An exposed phenylalanine on a helix of the target, a flowering-plant chitinase or possibly one domain of it, offers its ring to both helices of a 63-residue minibinder. All structures and outcomes here are computed predictions, and none comes from an experiment.

Target: MRLRRAVLCHIEEIGGASQAPSHYCDASRTDYPCNPSKKYYGRGPLQLTWNYNYGAAGKANNFDGLNAPETVAQDAVVSFKSALWFWMENVHSVIGQGFGATTRKINGALECDGKQPDKVQARINYYNDYCKQLGVAPGDNLSC

Starting binder: MSFEDFSIDDLDEEDVKKLQELNEKSLEKAEKGESAEEYIDKFQILMSAPIHKELIKMKKKAQ

In silico complex, binder last:
């Protein structure tokens, strides 16, 4: 579907692979209250999603994630800092399990376990090449 | 050093520049309604290699 996999689209009502709520608002997280006129769908290079992630990213990187979530897609500095913040909070913890675990944290539901093996392999090829350029070993468990 | 002390300033300046360029390209594609997937993927892969290198150094130092 034209916008189903597209970055920043509202895909849950269009059908396809998404089953997320339409606003990505978890009202039980009263520490990060939703703005009822805003939607917290995936934005930026790590697809920041949910009110509590926008709120926490905003607190960490000094922008109003709850009332201006669109900033993550509109301000390249905010987008970049939010992606680094998300990586350190959510992906970095599994880096010791191998590159495949990072792929699974980022997009495993769509790519891992034989769903898109060519894309998983392409990630491995690029990763091996970057590790070689940096003079570091790529480690084990590269696939998922 | 702990994960909480790790910051963007600890990354190689050349790699930070590459990541910033990939980020900007991904946002440009998304704004136009085009696929940003190539740049998102490259961003995520590049993040893995430099950080892995720094963590290896930190683990050696902690022993």
């Amino acid at each position: 579907m034209r916008l189903r996999r597209a970055v920043l689209c509202h895909i849950e009502e269009i059908g396809g692979a998404s089953q997320a709520p339409s606003h990505y608002c978890d009202a039980s997280r009263t520490d990060y209250p939703c703005n009822p006129s805003k939607k917290y769908y995936g934005r930026g290079p790590l697809q920041l999603t949910w009110n509590y992630n926008y709120g926490a990213a905003g607190k960490a990187n000094n922008f109003d994630g709850l009332n201006a979530p669109e900033t993550v897609a509109q301000d390249a500095v905010v987008s970049f800092k939010s992606a680094l913040w998300f990586w350190m909070e959510n992906v970095h913890s599994v880096i010791g399990q191998g590159f495949g675990a990072t792929t699974r944290k980022i997009n495993g539901a769509l790519e891992c376990d034989g769903k898109q093996p060519d894309k998983v392999q392409a990630r491995i090829n690029y990763y091996n090449d970057y590790c070689k350029q940096l003079g570091v070993a790529p480690g084990d468990n590269l696939s998922c | 050093m702990s994960f909480e002390d790790f910051s963007i300033d600890d990354l190689d300046e050349e790699d930070v520049k590459k990541l910033q360029e990939l980020n900007e390209k991904s946002l440009e594609k998304a704004e136009k309604g085009e696929s940003a997937e190539e740049y998102i993927d490259k961003f995520q892969i590049l993040m893995s290699a430099p950080i892995h290198k720094e963590l290896i150094k930190m683990k050696k130092k902690a022993q």

That phenylalanine is the target's F80. The binder's first helix lies across it, while the second runs from the target's P45 past charged E111, K119 and R123 toward Y126, Y127 and Y130. Each step mutates the best design so far and is compared with it, and mutations carry forward only where stated. Mutated positions always belong to the binder, and the residues they contact to the target.

Step 1 changes L to R at position 19 and E to L at position 24, both in the first helix. L19 rests on F80, and E24 only grazes A76. The pair is predicted to be damaging, and the binder has no reliable placement. A charge may suit F80's nonpolar face poorly, though either mutation could be responsible.

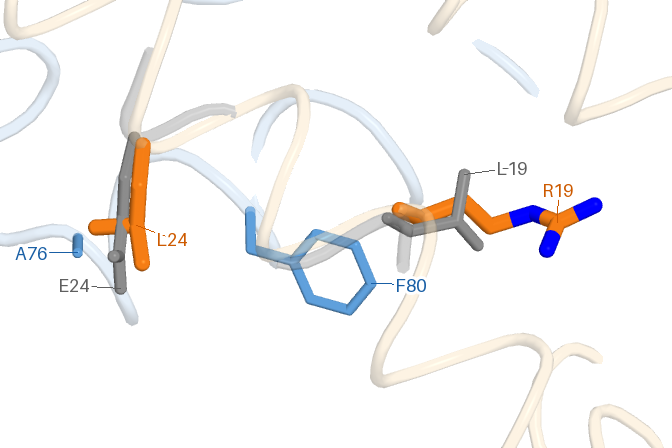
Positions 19 (L to R) and 24 (E to L) near A76 and F80, with old side chains gray, new ones orange and target residues blue. These views use one predicted model apiece and draw its polar contacts as dashes; the text counts only contacts that most of the models share.

Step 2 changes F to R at position 43 and A to N at position 49, in the second helix. F43 nestles among P45, F80 and A83, while A49 touches Y130. The variant is predicted to bind far more weakly. Its position is uncertain, plausibly because both nonpolar contacts become polar.

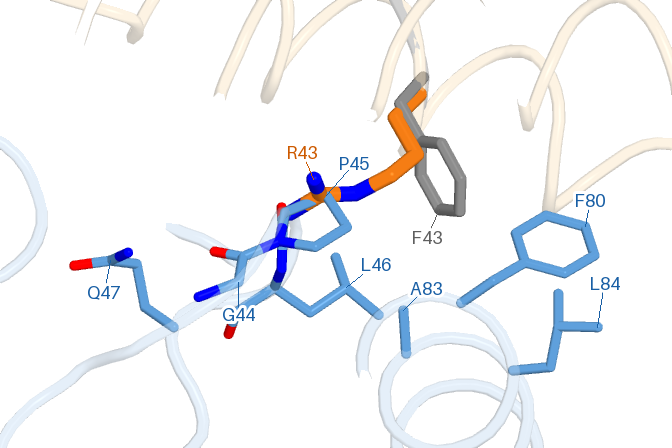
F to R at position 43, overlaid on the earlier pose near P45, F80 and A83.

Step 3 changes A to V at position 30, which has no lasting contact, and F to Y at position 43, against P45, F80 and A83. The prediction is severe damage, with no dependable binding geometry. The pocket may lack room for a hydroxyl, but the valine's effect cannot be separated.

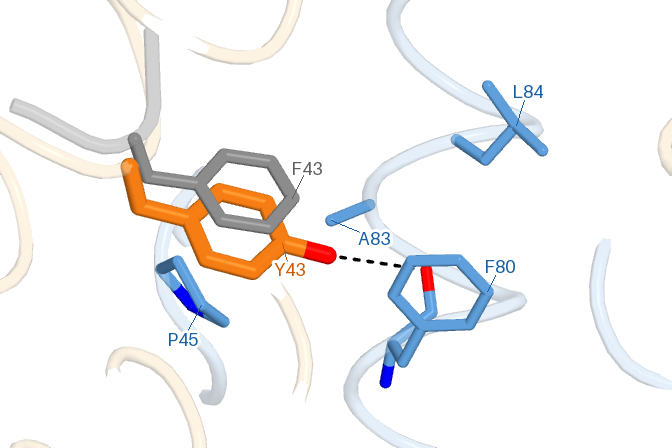
F to Y at position 43, with P45, F80, A83 and L84.

Step 4 changes E to W at position 37, where the second helix forms a salt bridge with K119. This is predicted to be tolerated, without gain. W37 lies against H10 and Q47, and the binder's K42 picks up Y126. The new packing may simply offset the lost charge pair.

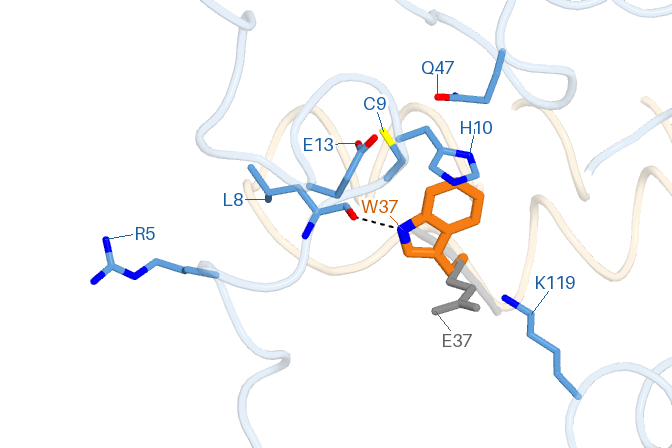
E to W at position 37, with H10, Q47 and K119.

Step 5 changes F to Y at position 3 and L to Y at position 19. F3, in the opening loop, brushes M88 and H92, while L19 sits on F80. Binding is predicted to weaken, and the pose becomes doubtful. Tyrosine may crowd F80, although position 19 again does not change alone.

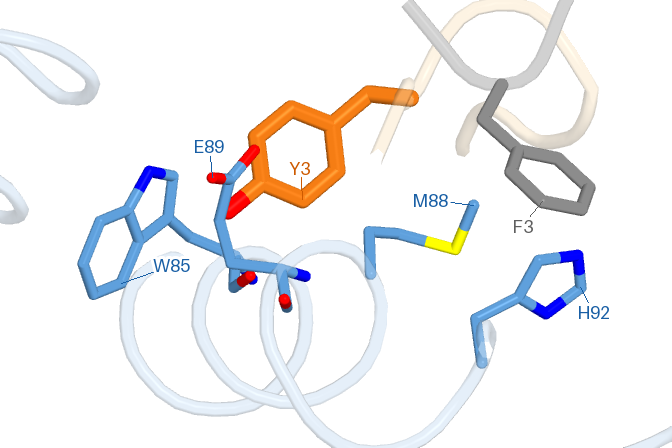
F to Y at position 3, overlaid on the earlier pose near M88 and H92.

Step 6 changes H to Y at position 52, which lightly touches I95, Y127 and A137 from the second helix. Predicted binding is essentially unchanged. Y52 only skims I95 and Y127, so the larger ring seems to add little. The binder's D41 loses its salt bridge with K119, and its A49 leaves Y130.

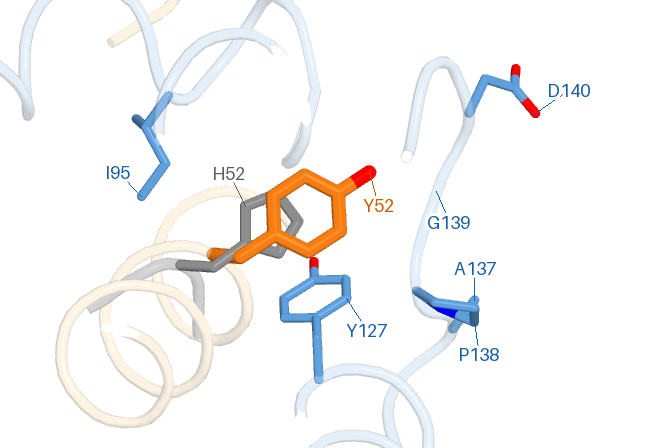
H to Y at position 52, with I95, Y127 and A137.

Step 7 changes only F to R at position 43, the ring held by P45, F80 and A83. It is predicted to be highly damaging, leaving no trustworthy pose. Arginine therefore suffices for a loss like that in step 2, probably by forcing a charge into a nonpolar pocket.

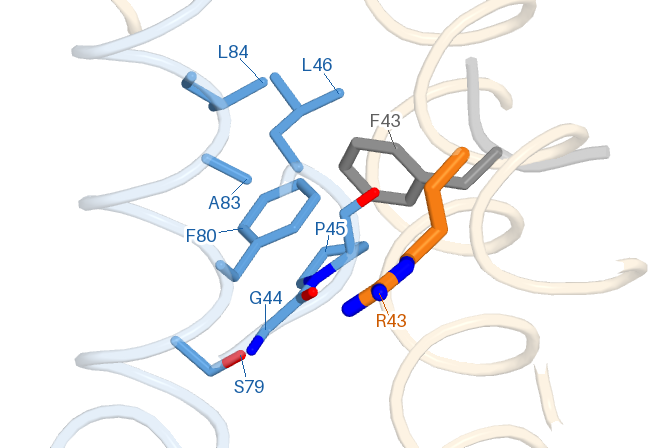
F to R at position 43, overlaid on the earlier pose among P45, L46, F80 and A83.

Step 8 changes E to R at position 37, reversing the charge that pairs with K119. The mutation is predicted to be strongly advantageous, and this becomes the best design so far. R37 forms a salt bridge with E111 and lies along K119, despite the positive charges of K119 and R123 nearby.

The binder also shifts. Its D41 gives up the K119 salt bridge but settles against R123 and Y126, its K42 meets Y126, and its Q44 loses L46 and a hydrogen bond to the P45 backbone. Reaching E111, which tryptophan did not, likely drives the gain together with this repositioning.

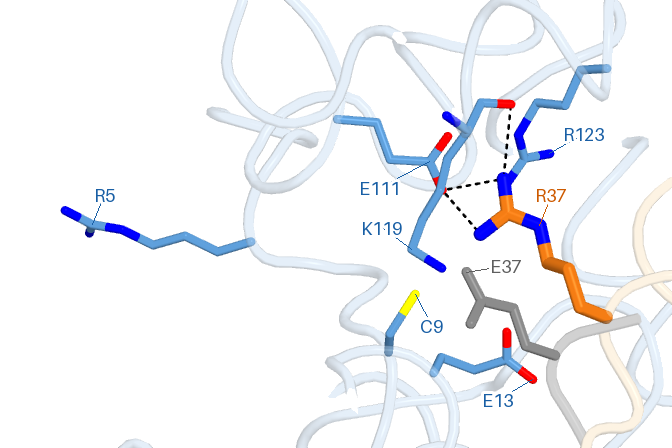
E to R at position 37, with E111, K119 and R123.

Step 9 changes G to A at position 33, in the loop between the helices, with no persistent target contact. Much weaker binding is predicted, and the placement is unreliable. Contacts do not explain this, but the turn may need backbone angles that glycine adopts most easily.

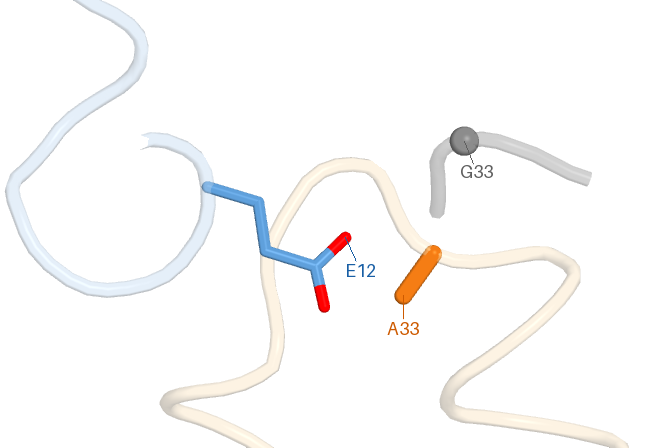
G to A at position 33, overlaid on the earlier pose near E12.

Step 10 changes Q to R at position 20 and I to N at position 40. Q20 leans on F80, and I40 on P45 and Q47. The pair is predicted to bind more tightly and joins R37 in the best design so far. R20 keeps F80, while N40 touches only P45. Arginine may interact favorably with the aromatic ring, and asparagine may suit the polar loop edge, but neither can be credited alone.

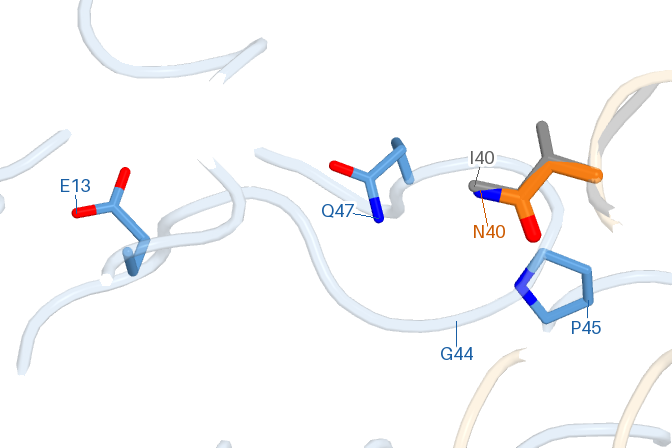
I to N at position 40, with G44, P45 and Q47.

Step 11 changes N to S at position 23. This first-helix asparagine touches P45, S79 and F80, and hydrogen-bonds to S79 and the A76 backbone. The change is predicted to be damaging. S23 retains only F80, apparently being too short to reach either hydrogen-bond partner.

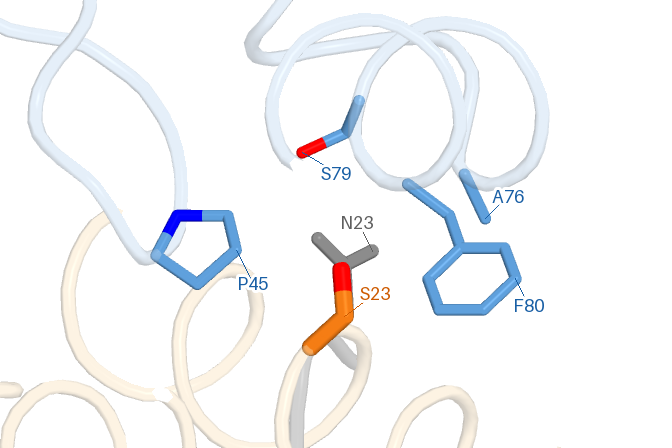
N to S at position 23, with P45, A76, S79 and F80.

Step 12 changes H to E at position 52, which now hydrogen-bonds to Y127 and packs against Y127, L134 and V136. The variant is predicted to bind more weakly. E52 keeps the hydrogen bond but loses the packing, although the binder's I45 and A49 gain contacts. Since tyrosine was tolerated earlier, this nonpolar patch seems to prefer a ring to a carboxylate.

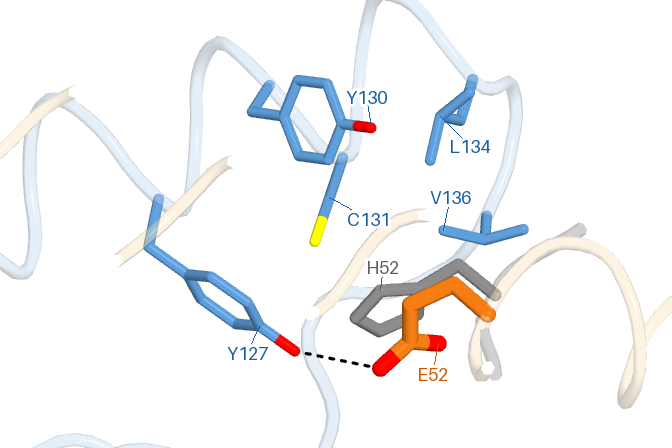
H to E at position 52, with Y127, L134 and V136.

Step 13 changes L to Y at position 46 and S to A at position 48. L46 rests on Y130, and S48 now just grazes W87 and Y127. Together they are predicted to be tolerated. Y46 keeps Y130, and A48 fits against W87, F99 and Y127. Gains here and elsewhere may be canceled by losses, including the hydrogen bond from the binder's H52 to Y127.

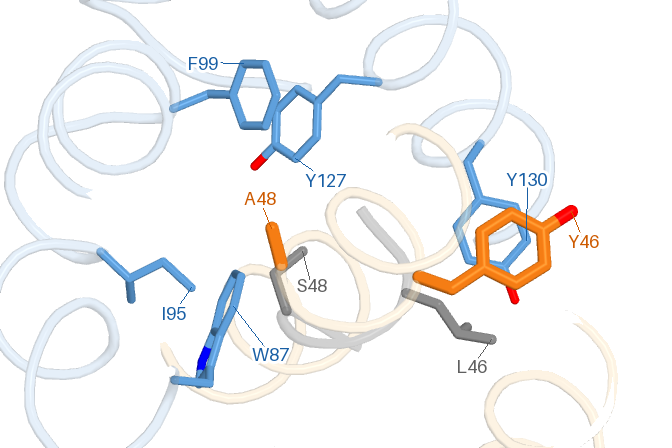
Positions 46 (L to Y) and 48 (S to A), with W87, F99, Y127 and Y130.

Step 14 changes D to V at position 41, which forms a salt bridge with R123 and packs against R123 and Y126. The predicted effect is neutral. V41 holds both neighbors without the charge, suggesting that nonpolar contact can stand in for this salt bridge.

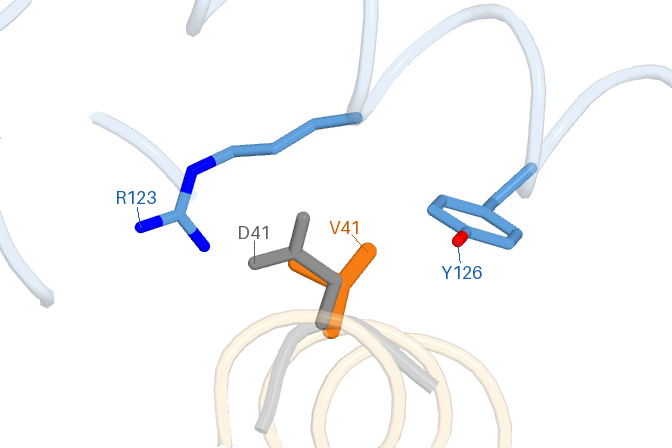
D to V at position 41, with R123 and Y126.

Step 15 changes R to K at position 37 and N to I at position 40. R37 pairs with E111 and lies along K119, while N40 touches P45. A large loss of affinity is predicted. I40 regains Q47, but K37 misses E111 while remaining near K119 and positive R123. Isoleucine was present for the gain in step 8, so the lost salt bridge is the likelier cause, though the reversion may contribute.

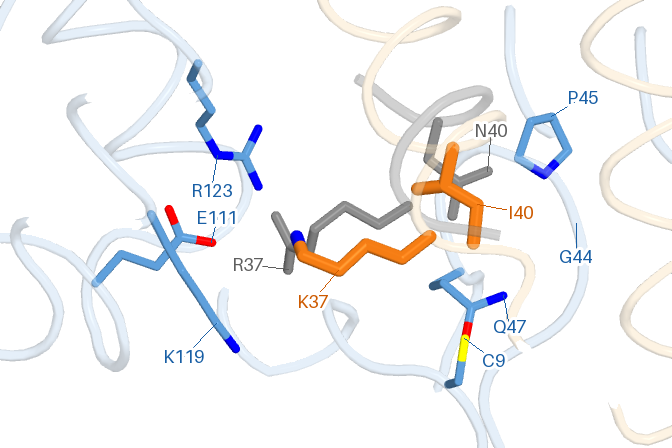
Positions 37 (R to K) and 40 (N to I), with P45, Q47, E111, K119 and R123.

Step 16 changes F to R at position 43, whose ring now contacts L46 as well as P45, F80 and A83. Once more the mutation is predicted to be very damaging, with no settled pose. The mutations carried forward apparently cannot compensate for a charge in this pocket.

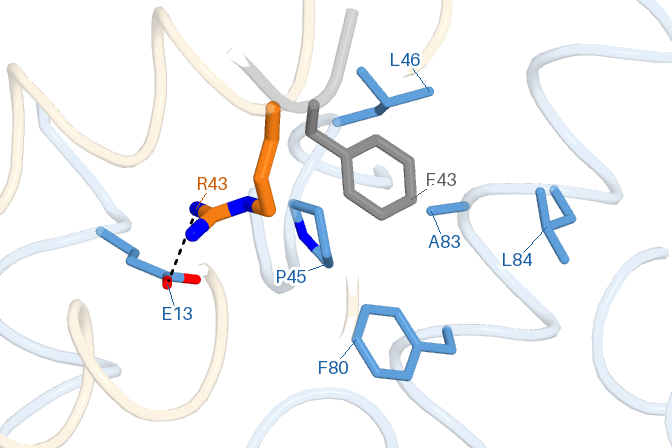
F to R at position 43, with P45, L46, F80, A83 and L84.

Step 17 changes F to H at position 6 and E to I at position 24. F6, in the opening loop, makes a backbone hydrogen bond with H92, and E24 brushes A76. Both together are predicted to be tolerated. H6 only grazes M88 and I24 stays marginal at A76, so these side chains probably contribute little.

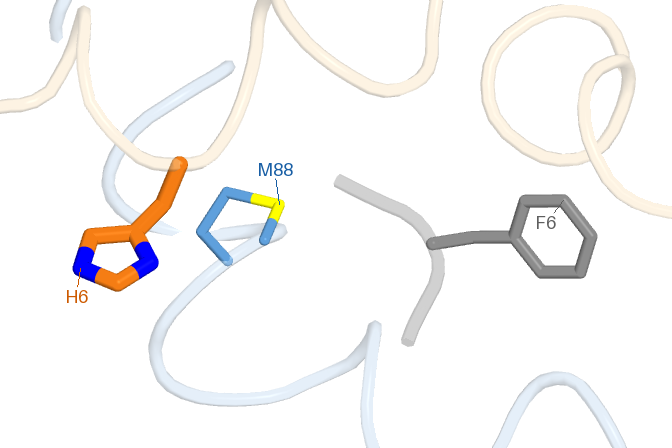
F to H at position 6 beside M88, with the old binder overlaid on the new pose.

Step 18 changes L to I at position 46, against Y130. Predicted binding stays about level. I46 keeps Y130, while the binder's F6 and A49 gain contacts and its F3 loses one. With tyrosine also accepted, this spot appears to take varied hydrophobic shapes.

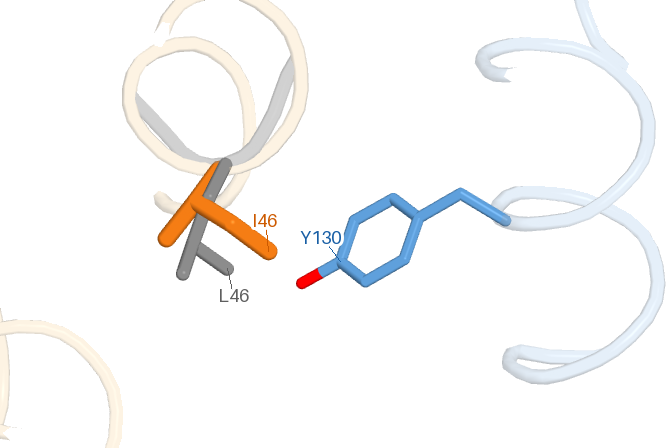
L to I at position 46, with Y130.

Step 19 changes R to Q at position 20, on F80, and N to K at position 40, on P45. The design is predicted to bind much more weakly. Q20 still touches F80, and K40 reaches P45 and Q47. Elsewhere the binder's R37 sits close to the like charge of K119, and its I56 loses L134. Added positive charge beside R37 may be unfavorable, but the two mutations are not separated.

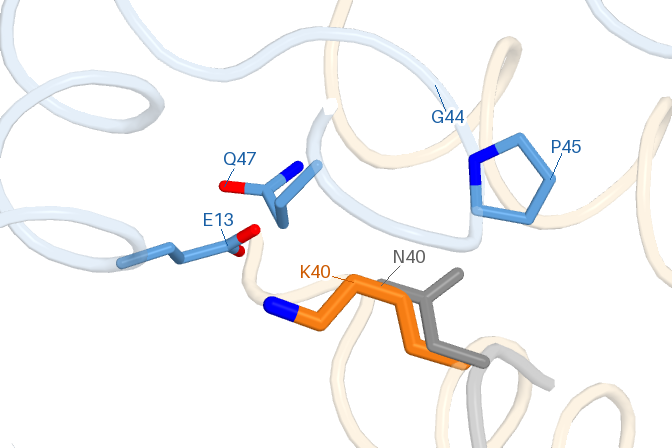
N to K at position 40, with G44, P45 and Q47.

The best design overall comes from step 10 and carries Q to R at position 20, E to R at position 37 and I to N at position 40. It is predicted to bind far more tightly than the starting binder, with a confidently modelled interface.

Final binder: MSFEDFSIDDLDEEDVKKLRELNEKSLEKAEKGESAREYNDKFQILMSAPIHKELIKMKKKAQ

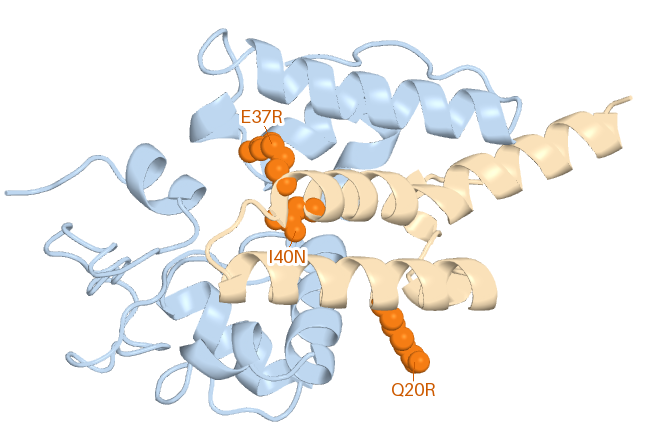
The final complex, with the target pale blue, the binder pale orange and side chains that differ from the start as orange spheres.

Against this target, the predictions favor a binder with phenylalanine at position 43 filling the pocket of P45, L46, F80 and A83, asparagine at 23 hydrogen-bonding to S79 and the A76 backbone, and arginine at 37 reaching E111. They also favor glycine in the turn at 33 and a ring at 52, toward Y127, L134 and V136. Arginine at 20 and asparagine at 40 are supported as a pair, and leucine at 19 is the safer choice on F80, though it was never changed alone. Positions 6, 24, 41, 46 and 48 look more permissive.

The predictions argue against arginine at 43, serine at 23, alanine at 33 and glutamate at 52. Tyrosine at 43 and lysine at 37 or 40 are also best avoided, although each was seen only alongside another mutation.